Q: What is the target?

A: It is a head-tail adaptor protein from an unclassified Sphingomonas, possibly just one domain of it. The binder is a nanobody. Structures and binding effects here are computed predictions, not laboratory findings.

Q: Where is the site, given these sequences?

Target: MRAGRLDRQIGICKYGIVTNEGGDDVEGFAPALAVAAGIKHLPGAERLQSAENAAMAPTVFLIRWSPDLDPDAPTGINPKDRIEYPVASGRFLNVTSAIELGRRDTIEIAATGAAD

Starting nanobody: QVQLQESGGGLVQAGGSLRLSCAASGSIYRIHNMGWYRQAPGKQRELVAHSLSESYSKYADSVKGRFTISRDNAKNTVYLQMNSLKPEDTAVYYCNANAYGGGPILREYWGQGTQVTVSS

Here is the predicted structure of the unmutated complex.
Amino acid sequence: MRAGRLDRQIGICKYGIVTNEGGDDVEGFAPALAVAAGIKHLPGAERLQSAENAAMAPTVFLIRWSPDLDPDAPTGINPKDRIEYPVASGRFLNVTSAIELGRRDTIEIAATGAAD
Amino acid sequence: QVQLQESGGGLVQAGGSLRLSCAASGSIYRIHNMGWYRQAPGKQRELVAHSLSESYSKYADSVKGRFTISRDNAKNTVYLQMNSLKPEDTAVYYCNANAYGGGPILREYWGQGTQVTVSS
Repeated sequence: MRAGRLDRQIGICKYGIVTNEGGDDVEGFAPALAVAAGIKHLPGAERLQSAENAAMAPTVFLIRWSPDLDPDAPTGINPKDRIEYPVASGRFLNVTSAIELGRRDTIEIAATGAAD
Repeated sequence: QVQLQESGGGLVQAGGSLRLSCAASGSIYRIHNMGWYRQAPGKQRELVAHSLSESYSKYADSVKGRFTISRDNAKNTVYLQMNSLKPEDTAVYYCNANAYGGGPILREYWGQGTQVTVSS
């Protein structure tokens, strides 16, 4: 019943181990996993933050729950990860929280990043 | 603990087609994404195509409209259909995957590469 609310595509960029140009294993971000997402709008909070710093304002994404992304699982979305939005854009937001809403229904992801 | 095996490379005339395959095997909990890169002699390895989901893929500009990436999640296999091949597509093509092998840490894996040679 929530597919119509998930009208965007975002990239989930997991923190992990990648290979640098010298062939060494290093910490870094994997290429995005593209998922359908909705954006949660907070109009009252926007007025309080608009004069100070737009880069500090959180963006809240809603995605369908899955076992692969379950924030309570060791491999789930967590604050080491980042969101690419729009997907494939090179624009990243840092995950600050991820929580399950309902019973295996929705994941709410808060992320912050640079101003547009 | 994850192994990637490419197949389908070879010699083809300009304008021809090839289909590359890459199967992932070993201790795989979950594959996050898979893609194709290439490296020509004396050049840096470059992205060709990356499957970001079953319905969303990213392509290098030089191959858009000619190459198509696809994925069979049941077989942990990614494909690259290469049409309208040009001599400048000559390179070693490498499969890439980011996967969880047995613990909670996502790791990048590379295949051994398969040679594609396009003659004029």

A: With each chain numbered sequentially, not by an antibody scheme, it covers the target's Lys14 to Thr19, Asp25 and Phe29 to Ala34, mostly strands, plus helical Asp68 and loop residues Pro74, Thr75 and Val87. Swapped residues always belong to the nanobody, and the partners they touch to the target.

Q: How does Ser53Pro/Asn98His/Tyr100Ser/Leu106Tyr fare?

A: The original residues touch Ala34, Ala30, Thr75 and Lys14, respectively, and Leu106 also forms a backbone hydrogen bond with Ile17. The mutant is predicted to impair binding severely. It has no reliable placement, and no single swap can be blamed.

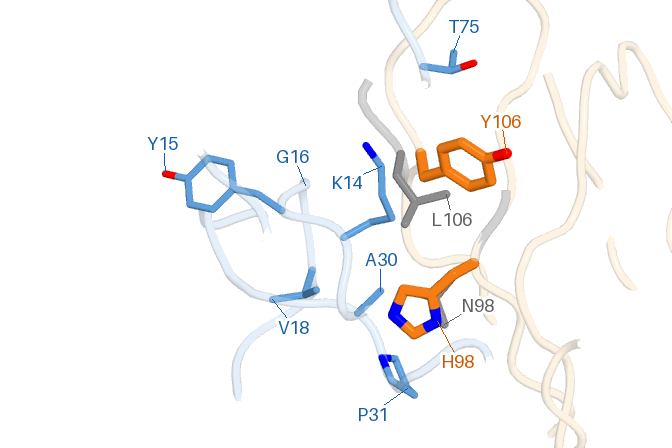
Leu106Tyr and Asn98His overlaid on the earlier pose near Lys14 and Ala30, with old side chains gray, new ones orange and target residues blue. Here and below, any dashes link polar atoms that lie close in one sampled model; the text counts only contacts that most of the models share.

Q: And Leu106Gln alone?

A: This CDR3 leucine rests against Lys14 and bonds to Ile17's backbone. Glutamine is predicted to impair binding. Both contacts survive, and the nanobody's Ile105 and Trp110 gain Gly16 and Thr19. Perhaps leucine better suits the hydrocarbon stem of Lys14.

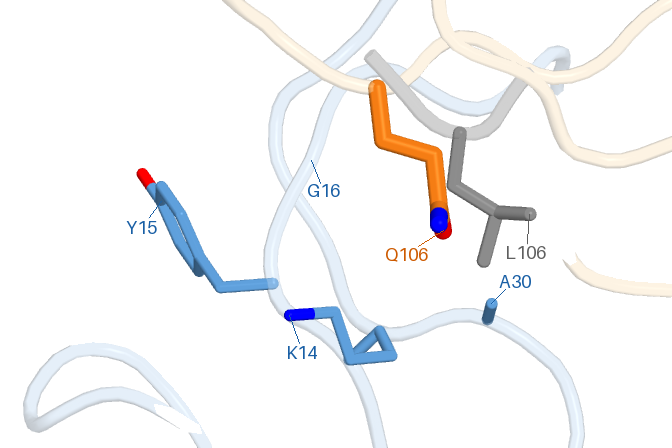
Leu106Gln beside target Lys14 and Gly16.

Q: What about Arg30Lys/Asn33Phe/His50Tyr/Glu108Trp?

A: Arg30 forms a salt bridge with Asp68 and hydrogen-bonds to Thr75, Asn33 and His50 meet Pro31, and Glu108 lies along Ile17 to Thr19. Together the swaps are predicted to impair binding greatly. No credible pose emerges, possibly because bulky rings displace polar contacts.

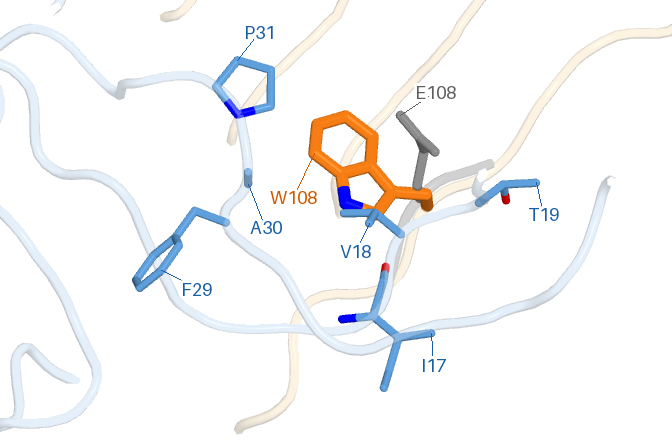
Glu108Trp overlaid on the earlier pose near target Ile17, Val18 and Thr19.

Q: What does His32Glu/Asn33Leu/His50Phe/Pro104Met do?

A: His32 touches Lys14 and Leu33, Asn33 bonds to Pro31's backbone, His50 leans on Pro31, and Pro104 meets Pro74. This combination is predicted to impair binding sharply. Its placement is uncertain, though leucine's inability to make asparagine's side-chain hydrogen bond may contribute.

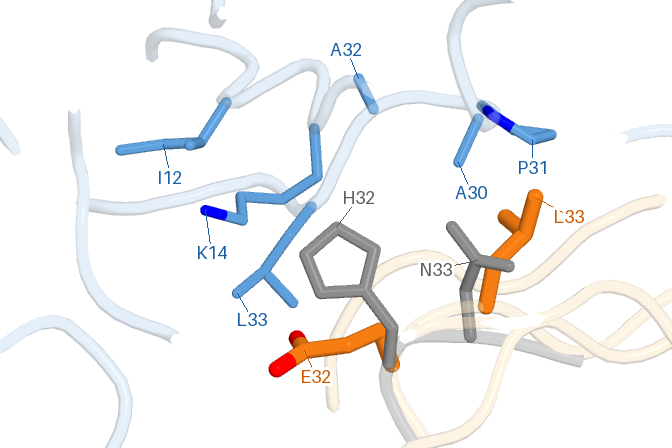
His32Glu and Asn33Leu overlaid on the earlier pose near target Lys14, Pro31 and Leu33.

Q: And Arg30Thr/Asn33Met/Ser53Ile/Tyr100Ser?

A: The originals engage Asp68, Pro31, Ala34 and Thr75, respectively. Binding is predicted to be badly impaired. No dependable pose results, and losing the salt bridge is only one possible cause.

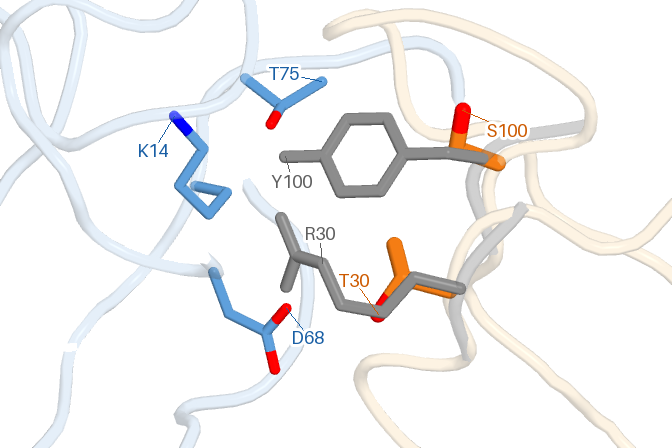
Arg30Thr and Tyr100Ser overlaid on the earlier pose near target Asp68 and Thr75.

Q: What happens with Tyr100Gln?

A: Tyr100, in CDR3, lies against Thr75. This one swap is predicted to impair binding severely. The nanobody no longer settles convincingly, suggesting that a flexible amide cannot replace the broad ring.

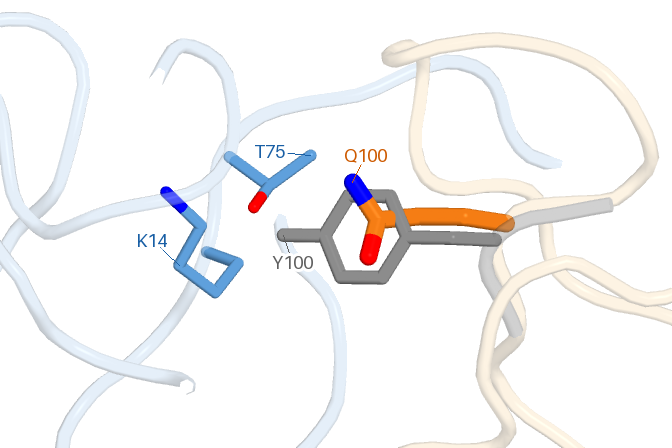
Tyr100Gln near target Lys14 and Thr75.

Q: How about Pro104Tyr?

A: Pro104, also in CDR3, touches Pro74. Tyrosine is predicted to improve binding, and this becomes the best design so far. It reaches both Pro74 and Thr75, probably because its larger ring covers more of that loop.

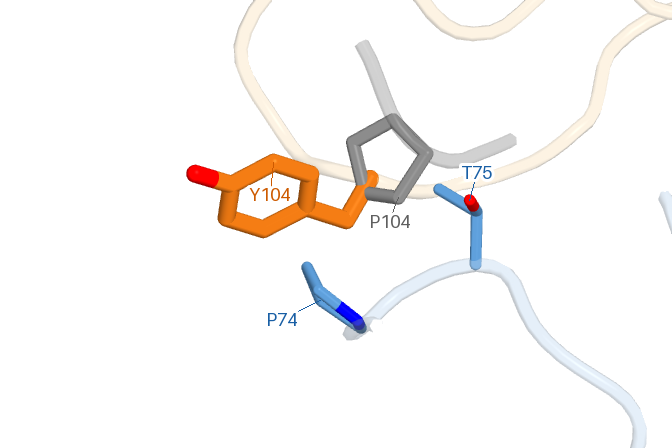
Pro104Tyr beside target Pro74 and Thr75.

Q: What does Asn98Phe do on that background?

A: Asn98, in CDR3, contacts Ala30. The swap is predicted to improve binding and is carried forward. Phenylalanine spans Val18, Ala30 and Pro31, a nonpolar patch that likely suits a hydrophobic ring better than a small amide.

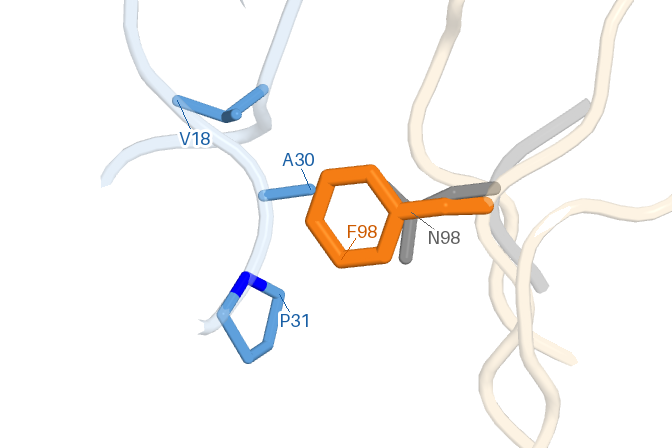
Asn98Phe among target Val18, Ala30 and Pro31.

Q: And Leu52Met?

A: In the best design so far, this CDR2 leucine touches Pro31. Predicted binding stays about level, so the swap is not kept. Methionine meets Ala32 and Ala34 and bonds backbone to backbone with Ala34, while the nanobody's His50 picks up Pro31. This looks like an even trade.

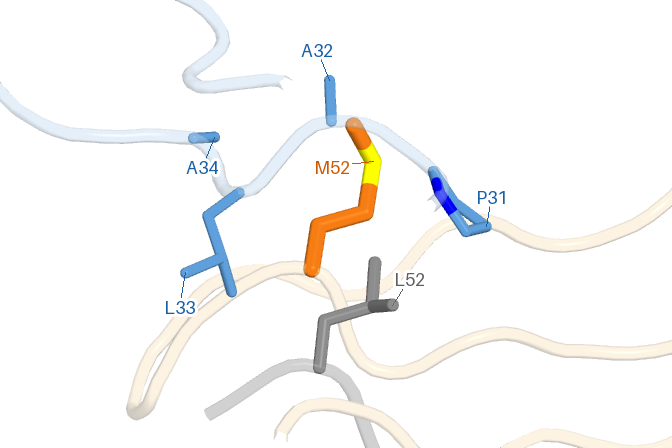
Leu52Met near target Pro31, Ala32 and Ala34.

Q: What about Tyr29Arg?

A: Tyr29, in CDR1, now rests on Thr75. Arginine is predicted to leave binding essentially unchanged and is set aside. It makes no lasting target contact, so this tyrosine's contribution seems small.

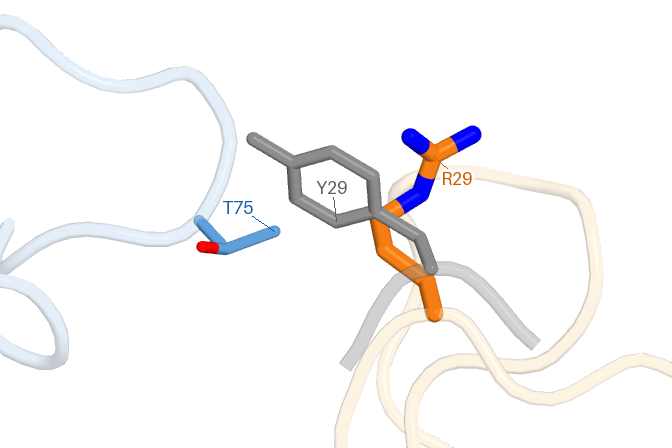
Tyr29Arg near target Thr75.

Q: How does His32Asn/Leu52Met/Gly101Asn/Gly102Arg fare?

A: His32 touches Lys14, Leu52 touches Pro31, and neither CDR3 glycine has a steady partner. The mutant is predicted to improve binding and becomes the best design so far.

Asn32 only grazes Lys14, Ala30 and Leu33, while Met52 again engages Ala32 and Ala34. The nanobody's Asn33 gains a hydrogen bond to Pro31's backbone, and both it and His50 settle against that proline. Asn101 and Arg102 hold no steady contact. Since Leu52Met alone is neutral, the gain probably involves the other swaps, but none can be singled out.

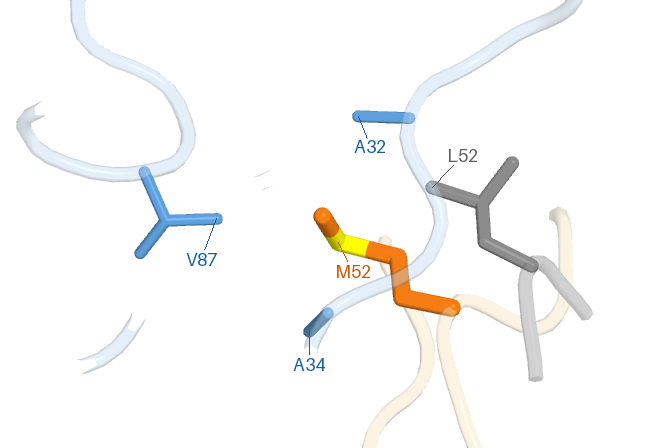
Leu52Met near target Ala32 and Ala34, with the old binder overlaid on the new pose.

Q: What of Asn33Tyr/Phe98Leu/Tyr104Ser/Leu106Ala?

A: Asn33 holds Pro31, Phe98 covers the Val18 patch, Tyr104 covers Pro74 and Thr75, and Leu106 lies along Lys14, Gly16 and Ile17. These swaps are predicted to impair binding heavily. No trustworthy pose remains, plausibly because several packing side chains shrink at once.

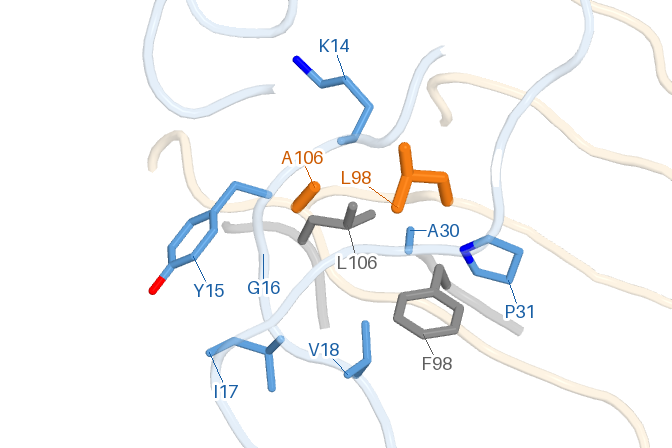
Leu106Ala and Phe98Leu near target Lys14, Val18 and Pro31.

Q: And His50Leu?

A: His50, in CDR2, sits against Pro31. Little change in binding is predicted, and histidine stays. Leucine keeps that contact, though the nanobody's Met52 loses its packing against Ala34. Either side chain apparently serves here.

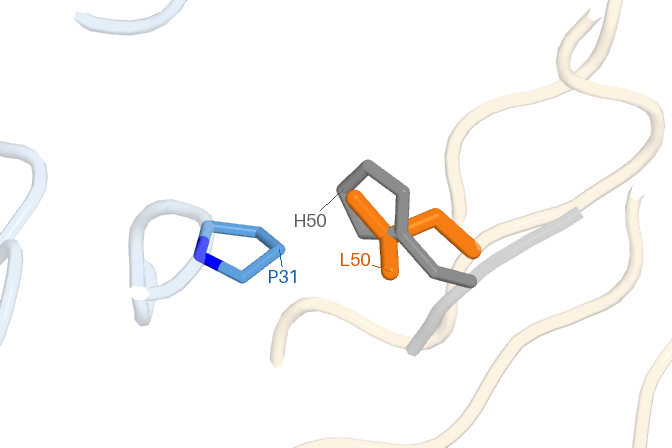
His50Leu beside target Pro31.

Q: What does Ser53Leu/Tyr104His/Leu106Gly/Glu108Asp do?

A: Ser53 just brushes Ala34, Tyr104 covers Pro74 and Thr75, Leu106 meets Lys14, Gly16 and Ile17, and Glu108 follows Ile17 to Thr19. The set is predicted to impair binding greatly.

Leu53 reaches Leu33, Asp68 and Leu69, His104 keeps the loop contacts, and Asp108 adds a hydrogen bond to Thr19. However, Gly106 retains only its backbone bond, and the nanobody's Asn33 and Met52 lose their bonds to Pro31 and Ala34. The new contacts seemingly cannot offset these losses.

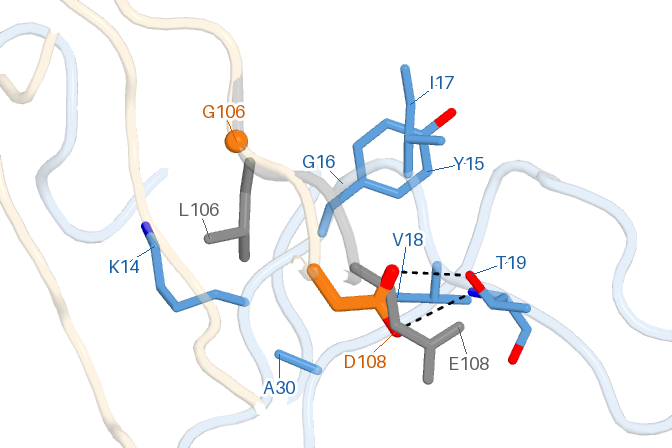
Glu108Asp and Leu106Gly along target Lys14 to Thr19.

Q: How about Arg107Lys?

A: Arg107, in CDR3, leans on Ile17 and forms a salt bridge with Asp25. Lysine is predicted to make little difference to binding and is not adopted. It preserves both interactions, although the nanobody's Asn33 loses its packing against Pro31. A long, positive side chain seems sufficient.

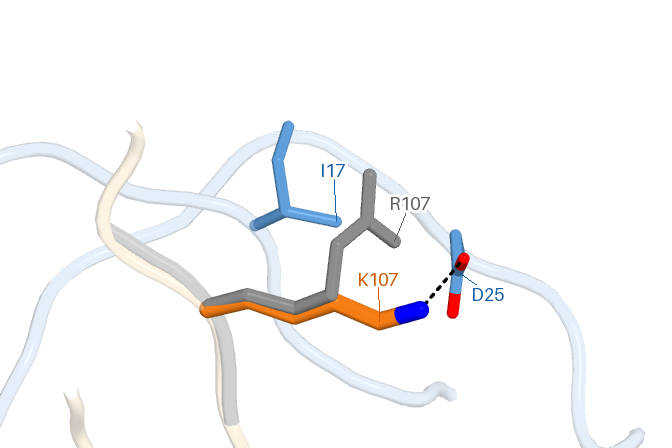
Arg107Lys beside target Ile17 and Asp25.

Q: And Tyr56Phe/Tyr100Trp/Tyr104Gly/Glu108Tyr?

A: Tyr56 skims Ala34, Tyr100 and Tyr104 share Thr75, Tyr104 also meets Pro74, and Glu108 runs along Ile17 to Thr19. A large impairment of binding is predicted. Without a reliable pose the cause is unclear, though removing the ring at 104 may contribute.

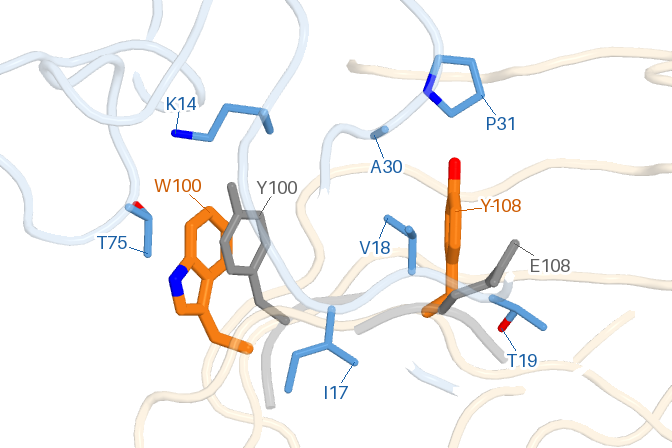
Glu108Tyr and Tyr100Trp near target Val18, Thr19 and Thr75.

Q: What happens with Tyr100Leu?

A: Tyr100 still rests against Thr75. Leucine is predicted to impair binding severely. It keeps that contact, and the only loss is the nanobody's Asn33 packing against Pro31, which hardly explains the drop. Together with the glutamine result, this suggests that tyrosine's shape matters, perhaps in supporting CDR3.

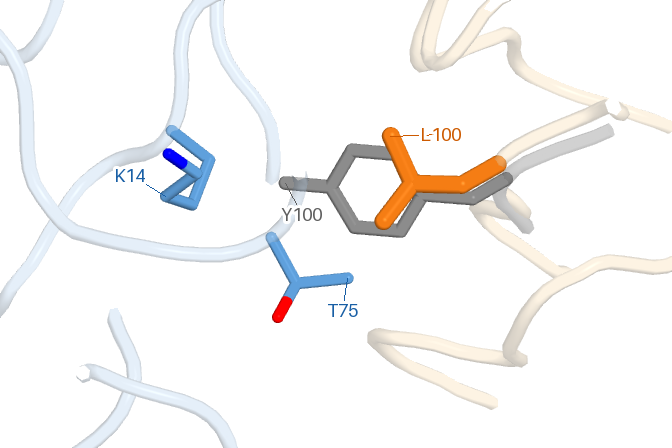
Tyr100Leu near target Lys14 and Thr75.

Q: Which design is best overall?

A: The one carrying His32Asn/Leu52Met/Asn98Phe/Gly101Asn/Gly102Arg/Pro104Tyr. It has a confidently modelled interface and is predicted to improve binding greatly over the start.

Final nanobody: QVQLQESGGGLVQAGGSLRLSCAASGSIYRINNMGWYRQAPGKQRELVAHSMSESYSKYADSVKGRFTISRDNAKNTVYLQMNSLKPEDTAVYYCNAFAYNRGYILREYWGQGTQVTVSS

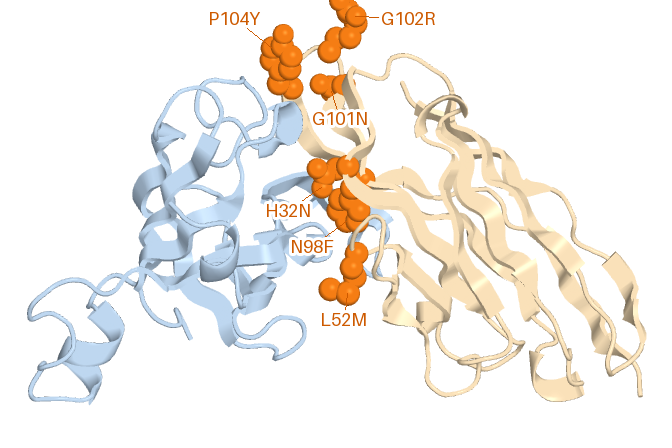
The final complex, with the target pale blue, the nanobody pale orange and side chains that differ from the start as orange spheres.

Q: What does this target want from a binder?

A: The predictions favor aromatic rings in CDR3: Phe98 over the target's Val18, Ala30 and Pro31, Tyr104 over Pro74 and Thr75, and Tyr100 against Thr75. The nanobody's Leu106 and Glu108 pair with Ile17's backbone, with leucine preferred to glutamine at 106. Position 107 takes arginine or lysine opposite the target's Asp25.

The best design also keeps Arg30 against the target's Asp68 and Asn33 bonded to Pro31, though neither is changed in isolation. Nanobody positions 29, 50 and 52 tolerate the alternatives tried. The predictions argue against replacing Tyr100, shrinking the packing side chains or changing several anchoring residues at once.